# Side-chain changes in a minibinder against a Mesorhizobium Aha1-like protein

A loop-borne tryptophan was the most distinctive residue of the target site, which also included a methionine-rich helical surface and a phenylalanine and tyrosine presented by strands. The target was the Activator of Hsp90 ATPase homologue 1/2-like C-terminal domain-containing protein from Mesorhizobium, and the binder was a three-helix design of 77 residues. All structures and outcomes came from computational prediction of the interface, and none was measured.

Target sequence: MTDQTIDTPTNDPVIIITRTFDAPRALMFKLFTDPYHLVRFWGPEGSTYPVCEMDVRPGGQWRLTMRFADGSEYPTNSVYLEIAPPERIVYRDAPLDRSQWQDTLPPSDMVTTILFEDAGGKTRIVANIRANSIAARDMAVKMGFGQMVMASYGRLEAYLKTL

Starting binder sequence: MTEDEVIDELADALVALDDGDPDAEERIYRLVREAFRVSGLPADPNDVPGVSDESFSDLARLMIKVRIQVRRRLRAQ

Predicted starting complex, target first:
Amino acid sequence: MTDQTIDTPTNDPVIIITRTFDAPRALMFKLFTDPYHLVRFWGPEGSTYPVCEMDVRPGGQWRLTMRFADGSEYPTNSVYLEIAPPERIVYRDAPLDRSQWQDTLPPSDMVTTILFEDAGGKTRIVANIRANSIAARDMAVKMGFGQMVMASYGRLEAYLKTL
Amino acid sequence: MTEDEVIDELADALVALDDGDPDAEERIYRLVREAFRVSGLPADPNDVPGVSDESFSDLARLMIKVRIQVRRRLRAQ
């Protein structure tokens, strides 16, 4: 039974997305930190990733170039803030300074914490996505952000079955 | 509306929201309903009856393109 929720607390500018996966934490953590695996489930279906470079350590950069079916490419550059294997990843969605705008997808200004909790040999992922304000969080929710993340977790679940 | 029209209009509305236009929020909500429709989803997110993950992937791609257009407009300022 898949346990999945999207929660938007009234007084904290976060979206909390929870889903349980039928795999141990060590595997789930590896899927999120290994570019070979990540590019096989990350983002919208049908996209490819000609660049995925992950320096998985605090202060390390995660460079990901998304390519759509029309051949257009959209590079992004996130920064890891915390890495605590096998239980926690924290990253900031892209640098904000002007020198990086020309080569990256514009940032969402969000900080994401991904918790990998042991659940009897399975993994409960709790993603805490923090916006700058309640208003920004509410706009993201109304634009379907939570549903899009949950759909990406559906792709991750399907990917797990191929392993 | 076409997907390209939704992308352009939603980017304009999000820039207008950033500029403090009091009518931008309502316009965004209308355009988000169009974004859901062109992505194969029910226009009301509360009426999402077991639609495929493929439809949410289409919405995700559309919203990425909106973010790109918002940034391009902000850079031009």

In the starting model, binder helix 3 ran across target Pro44, Phe68, Tyr74 and Met148 and reached Trp101, while helix 2 met target Met139, Lys142 and Met143. Each variant was made from and compared with the template, meaning the best design up to that point. Changes always refer to the binder and were carried forward only where stated.

## 1. Met63Glu

Our calculations indicated that Met63Glu disfavored complex formation with the target. The helix 3 methionine had rested against target Met143 and Met148. The variant could not be placed reliably, so its contacts were unknown, but the cost of burying a carboxylate between nonpolar side chains was a plausible cause.

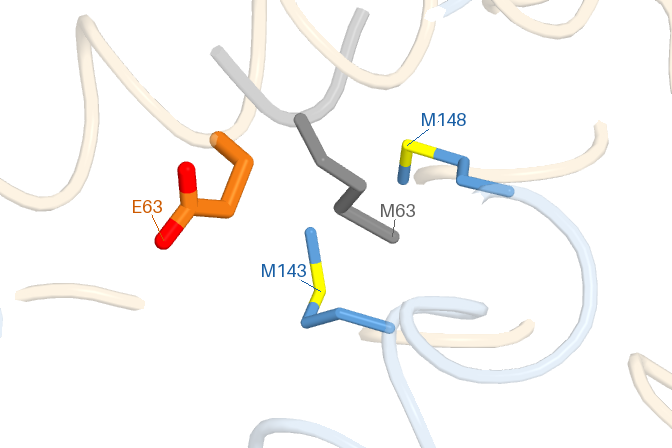
Met63Glu is shown with the old side chain in gray, the new one in orange, and target Met143 and Met148 in blue. These views use one predicted model apiece and draw its polar contacts as dashes; the discussion ignores those that don't recur across predictions.

## 2. Leu10Ile

Leu10Ile was predicted to make little difference. Both isomers only grazed target Met143 from helix 1. The binder shifted, and its Arg61 gained a salt bridge to target Asp70 while its Ser57 lost a hydrogen bond to the target Glu45 backbone, among other exchanges that may have offset one another.

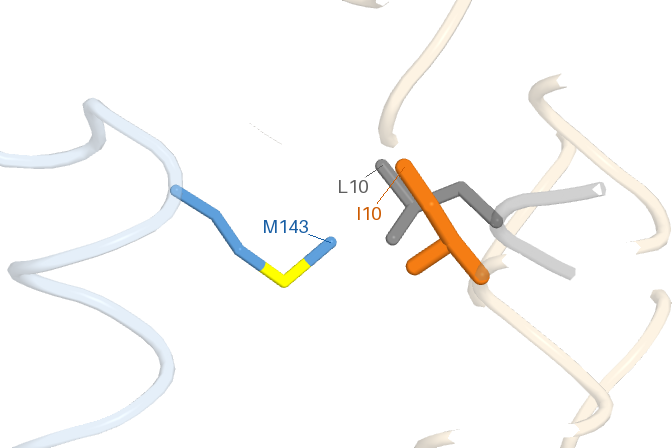
Leu10Ile is shown beside target Met143.

## 3. Tyr29Asp

The Tyr29Asp variant, set against the template, was a far stronger predicted binder. On helix 2, the tyrosine had lain against target Met139 and Lys142, whereas aspartate formed a salt bridge with that lysine. The binder also shifted, moving its Val32 from target Met143 to Lys142 and bringing its Ile64 against target Met148. Charge pairing probably suited the lysine better than an aromatic ring did, although the repositioning may have contributed. This variant became the template.

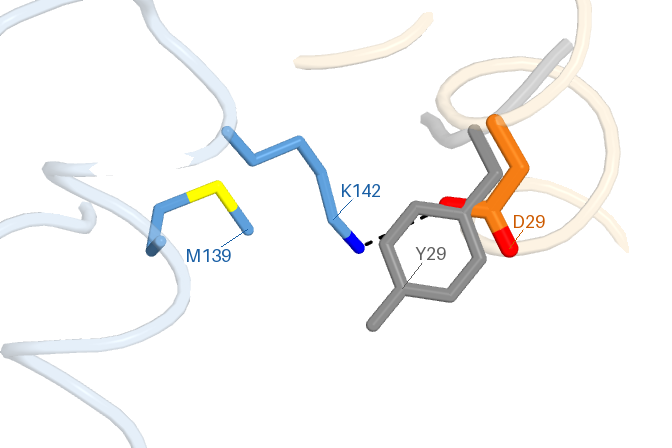
Tyr29Asp is shown with target Met139 and Lys142.

## 4. Asp18Leu/Arg61Glu

Our calculations indicated that Asp18Leu/Arg61Glu was roughly neutral toward complex formation. On helix 1, leucine made fuller contact with target Leu105 than aspartate had. On helix 3, glutamate stayed against target Phe68 but lacked the arginine's contact with target Pro44 and its hydrogen bond to the Glu45 backbone. A nonpolar gain may have balanced a polar loss, but the pair did not separate these effects.

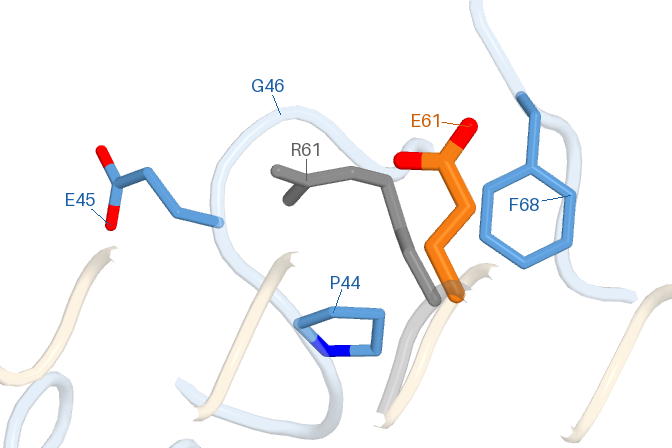
Arg61Glu is shown with target Pro44, Glu45, Gly46 and Phe68.

## 5. Asp53Lys/Val66Phe

Asp53Lys/Val66Phe was modelled as a large impairment. Both positions lay on helix 3. Lysine lost the aspartate's marginal contact with target Gly154, and phenylalanine met target Pro44, Gln147 and Met148, where valine had met Met143. The binder adopted a different pose, perhaps to accommodate the ring, although the charge reversal could also have been responsible.

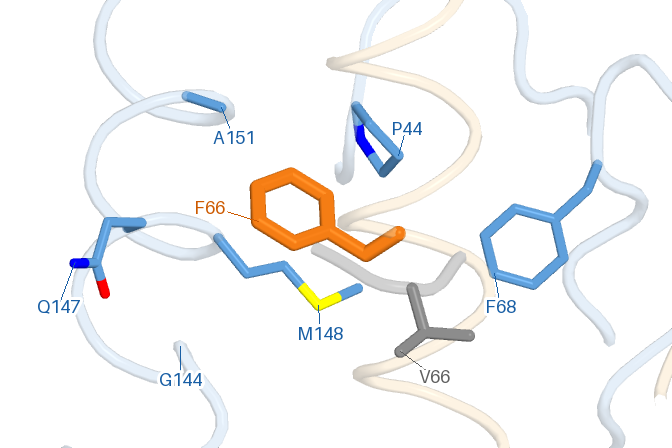
Val66Phe is shown near target Pro44, Phe68, Gln147 and Met148, with the old binder superposed on the new pose.

## 6. Lys65Arg/Arg75Glu

The Lys65Arg/Arg75Glu variant was predicted to bind about as well as the template. On helix 3, Lys65 had contacted target Phe68 and paired with Asp70, whereas arginine merely brushed target Tyr74. Position 75 had no consistent partner in either form. A shift of the binder brought its Leu14 to target Met139 and took its Phe56 off target Met150, so gains and losses may have cancelled.

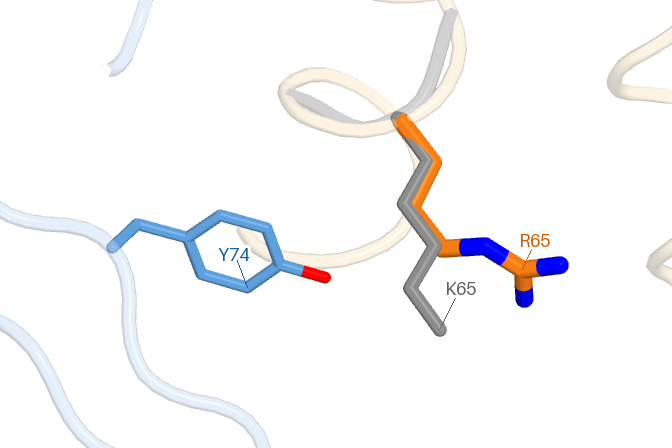
Lys65Arg is shown near target Tyr74, with the old binder superposed on the new pose.

## 7. Phe36Lys

Our calculations indicated that Phe36Lys had little effect on complex formation. The helix 2 phenylalanine had leaned on target Gln147, and lysine found no lasting partner, while binder Ile68 gained contact with target Glu73. The ring's contact with a polar side chain therefore appeared dispensable.

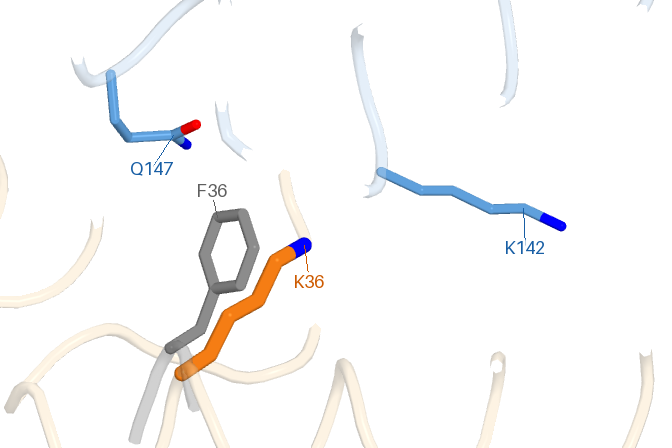
Phe36Lys is shown with target Lys142 and Gln147.

## 8. Asn46Asp/Ile64Thr

For Asn46Asp/Ile64Thr, the prediction was essentially no change. Loop position 46 did not engage the target consistently before or after. On helix 3, Ile64 had nestled among target Pro44, Met66, Phe68, Tyr74 and Met148, and the smaller, more polar threonine reached only Phe68 and Tyr74. The contacts did not explain why this loss was tolerated.

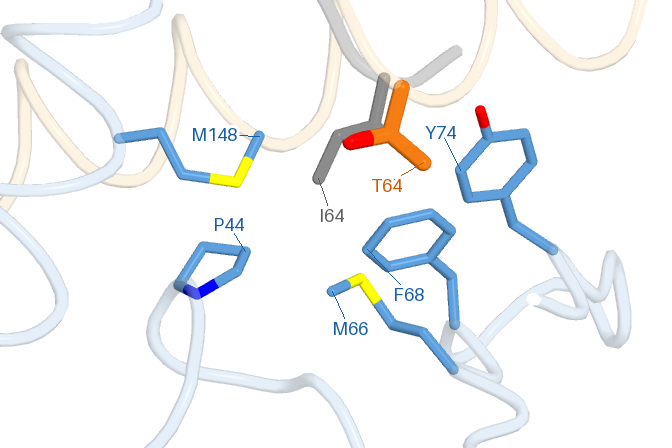
Ile64Thr is shown among target Pro44, Met66, Phe68, Tyr74 and Met148.

## 9. Ile28Val/Ile64Thr

The Ile28Val/Ile64Thr variant, set against the template, was a far weaker predicted binder. On helix 2, valine contacted target Met139, whereas isoleucine had skimmed Lys142. Thr64 again reached only target Phe68 and Tyr74, but now binder Arg61 also lost its hold on target Pro44 and Glu45, and binder Lys65 left target Phe68. Because Ile64Thr had been tolerated alongside Asn46Asp, the decline could not be assigned to threonine alone. The combination may have loosened helix 3.

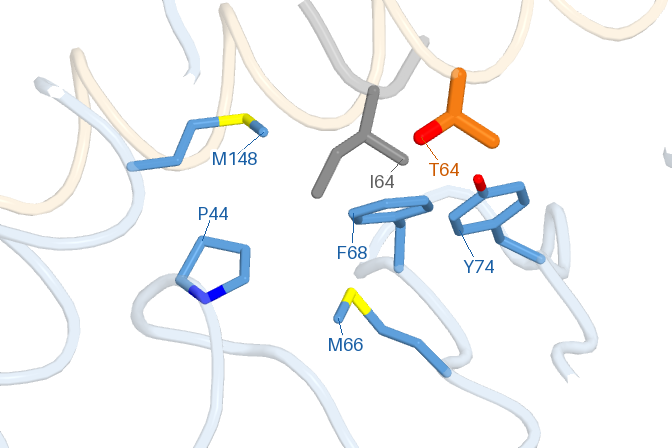
Ile64Thr is shown in this variant with target Pro44, Met66, Phe68, Tyr74 and Met148.

## 10. Asp18Glu/Ser57Trp

Our calculations indicated that Asp18Glu/Ser57Trp strongly disfavored complex formation. On helix 3, Ser57 had fitted against target Pro44 and Glu45 and hydrogen-bonded to the latter's backbone. The variant bound in a different pose, with tryptophan lacking a stable partner and position 18 moved from the edge of target Leu105 to the like-charged Asp70. The indole was plausibly too large for the serine's place, though neither change was tested alone.

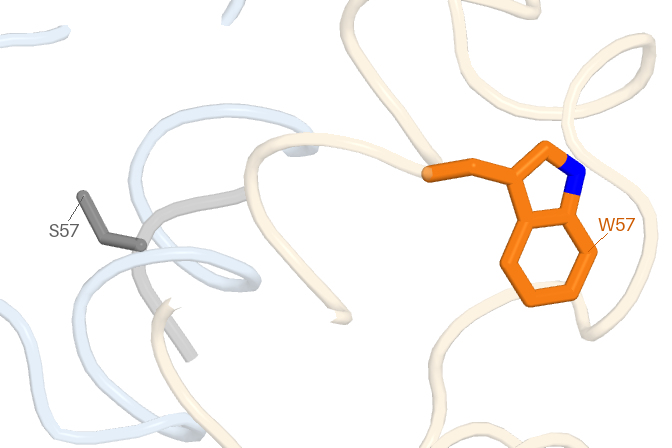
Ser57Trp is shown with the old binder superposed on the new pose and no target residue near enough to draw.

## 11. Arg71Lys

Arg71Lys was computed to be about neutral. Late in helix 3, arginine had lain along target Ser99, Trp101 and Gln102, while lysine made only slight contact with target Tyr74. Arginine often associates favorably with tryptophan, but this contact apparently added little.

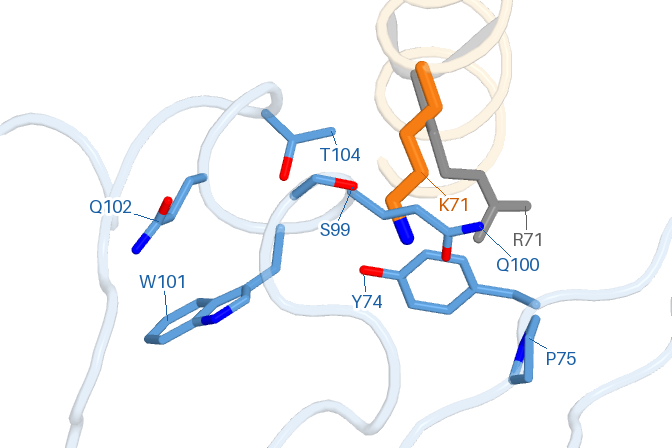
Arg71Lys is shown with target residues including Tyr74, Ser99, Trp101 and Gln102.

## 12. Asp29Ala/Arg61Val

The Asp29Ala/Arg61Val variant was predicted to bind more weakly than the template. Alanine gave up the salt bridge to target Lys142. Valine preserved contact with target Pro44 and Phe68, but its side chain could not hydrogen-bond to the Glu45 backbone. New contacts from binder Leu59 and Met63 to target Met148 seemingly did not compensate, and either polar loss, or both, could have mattered.

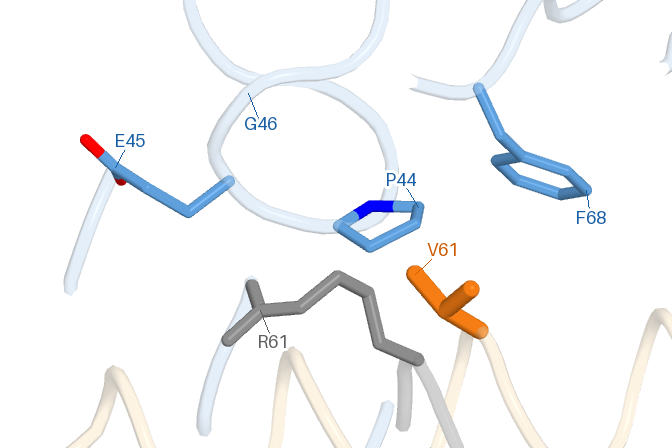
Arg61Val is shown with target Pro44, Glu45, Gly46 and Phe68.

## 13. Glu25Gln/Arg67Lys

Our calculations indicated that Glu25Gln/Arg67Lys strongly favored complex formation. On helix 2, glutamate had grazed target Lys142, and glutamine lightly touched both Lys142 and Met139. On helix 3, lysine kept the arginine's contact with target Tyr74 but lost its salt bridge to Asp103.

These local differences did not account for the gain. Elsewhere, however, the binder loop engaged: its Pro45 met target Val141 and made a backbone hydrogen bond to target Gln147, and its Asn46 hydrogen-bonded to target Thr8. The benefit may thus have been indirect, and this pair alone could not assign it to either change. The variant became the template.

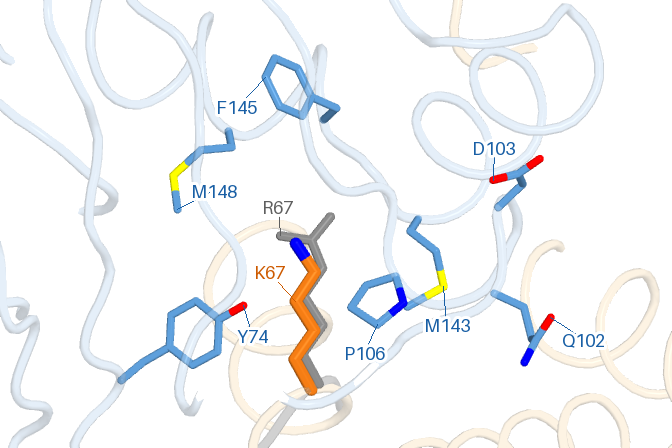
Arg67Lys is shown with target residues including Tyr74, Gln102, Asp103 and Pro106.

## 14. Lys67Arg

Lys67Arg, a reversion that left Gln25 in place, was predicted to be a large impairment. Arginine contacted target Trp101 as well as Tyr74, but binder Val48 lost its backbone hydrogen bond to target Gln4 and its contact with Thr5. This isolated Lys67 as important to the template. The bulkier guanidinium group may have seated the binder in a way less suited to the loop contacts.

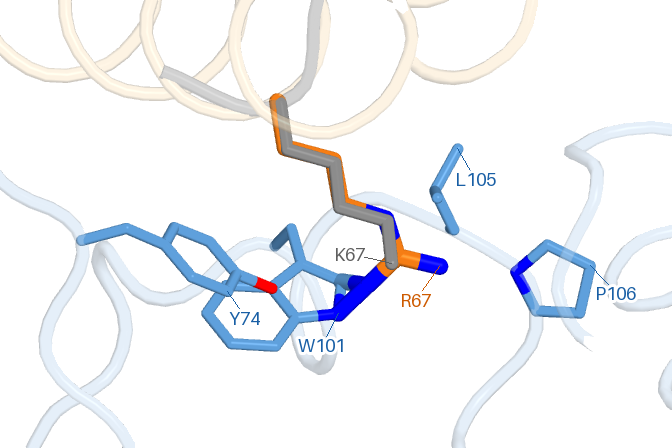
Lys67Arg is shown with target Tyr74, Trp101, Leu105 and Pro106.

## 15. Asp18Leu/Lys67Arg

The Asp18Leu/Lys67Arg variant, set against the template, was a far weaker binder in the model. Leucine settled against target Trp101 and Leu105, where aspartate had only brushed Gln102. Arginine added contact with target Trp101 and a hydrogen bond to the Pro106 backbone. Meanwhile, binder Asn46 lost target Ile6 and Thr8, and binder Val48 again lost its hydrogen bond to target Gln4. Gains around the tryptophan apparently did not repay losses at the target's N-terminus.

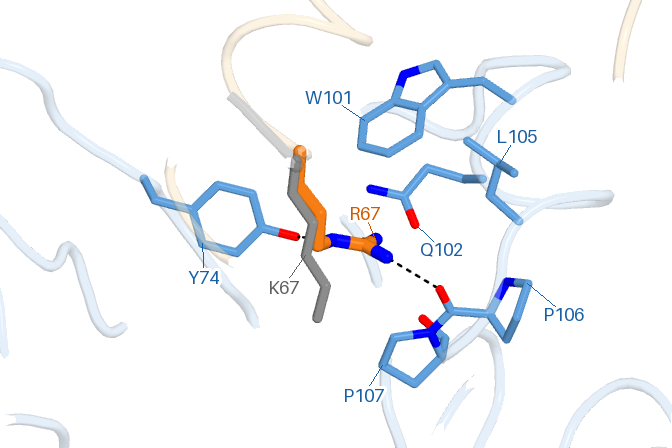
Lys67Arg is shown with target residues including Tyr74, Trp101, Leu105 and Pro106.

## 16. Arg61Glu

Our calculations indicated that Arg61Glu alone strongly disfavored complex formation. As in variant 4, glutamate retained target Phe68 but lost Pro44 and the hydrogen bond to Glu45. Here the binder loop also lost interactions with target Val141, Gln147 and Thr8. The earlier template had lacked these, which might explain the milder result there, as might compensation by Leu18.

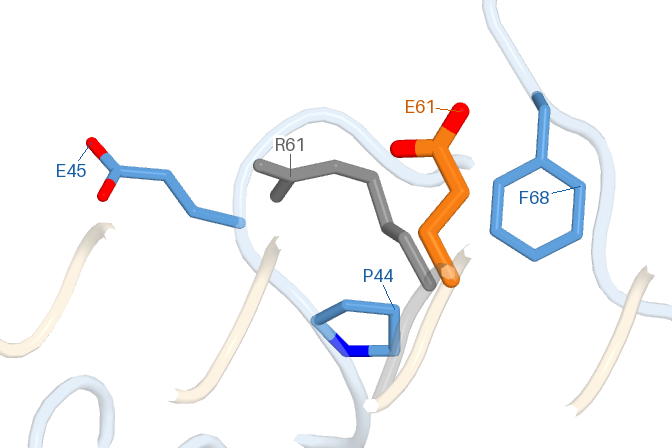
Arg61Glu is shown with target Pro44, Glu45 and Phe68.

## 17. Phe36Gln/Ala60Phe

For Phe36Gln/Ala60Phe, the prediction was a large impairment. Glutamine exchanged contact with target Gln147 for a hydrogen bond to the Lys142 backbone. On helix 3, Ala60 had sat against target Pro44 and Met148, and phenylalanine extended further to Met66 and Phe145. The binder shifted, pulling its Leu14 from target Leu105 and Met143 and its Pro45 from target Val141. Since position 36 had earlier tolerated lysine, bulk at position 60 was the likelier cause, though it was not isolated.

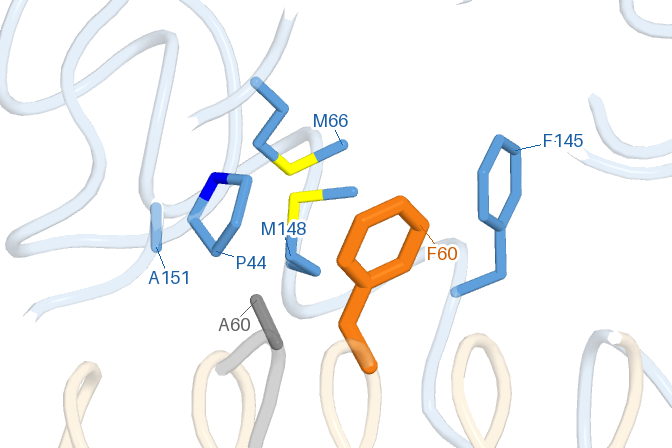
Ala60Phe is shown with target Pro44, Met66, Phe145, Met148 and Ala151.

## Final design and interface preferences

The best design was variant 13, which carried Glu25Gln/Tyr29Asp/Arg67Lys relative to the start. It was predicted to bind far better than the starting design, with a confidently modelled interface.

Final binder sequence: MTEDEVIDELADALVALDDGDPDAQERIDRLVREAFRVSGLPADPNDVPGVSDESFSDLARLMIKVKIQVRRRLRAQ

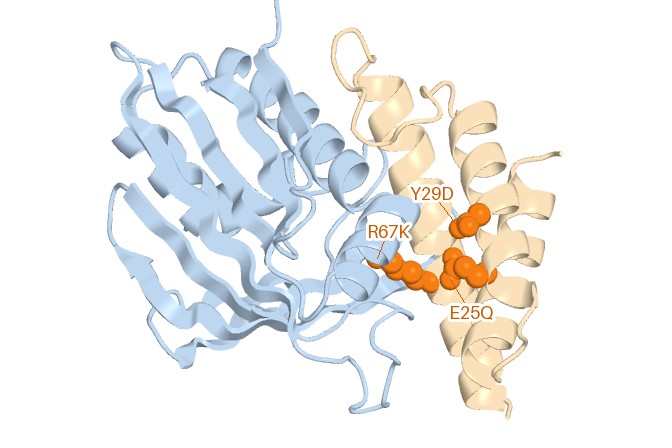
The final complex is shown with the target in pale blue, the binder in pale orange, and side chains differing from the start as orange spheres.

The predictions most clearly favored an aspartate at binder position 29 to pair with target Lys142, and lysine over arginine at position 67 beside target Tyr74. Single changes also supported methionine over glutamate at position 63, against target Met143, and, in the final template, arginine at position 61 to reach the target Glu45 backbone. Paired changes suggested, less firmly, keeping the small binder Ser57 and Ala60 near target Pro44, and the nonpolar binder Ile64 against target Phe68 and Tyr74. Binder positions 10, 36, 65, 71 and 75 tolerated the changes tried.

Overall, the models favored a closely fitted helix 3 that let binder Pro45, Asn46 and Val48 reach target Val141, Gln147 and the N-terminal segment. They argued against acidic residues at binder positions 61 and 63 and, more tentatively, against large aromatic residues at 57, 60 and 66. They also disfavored extra contacts around target Trp101 when these came at the expense of the binder loop.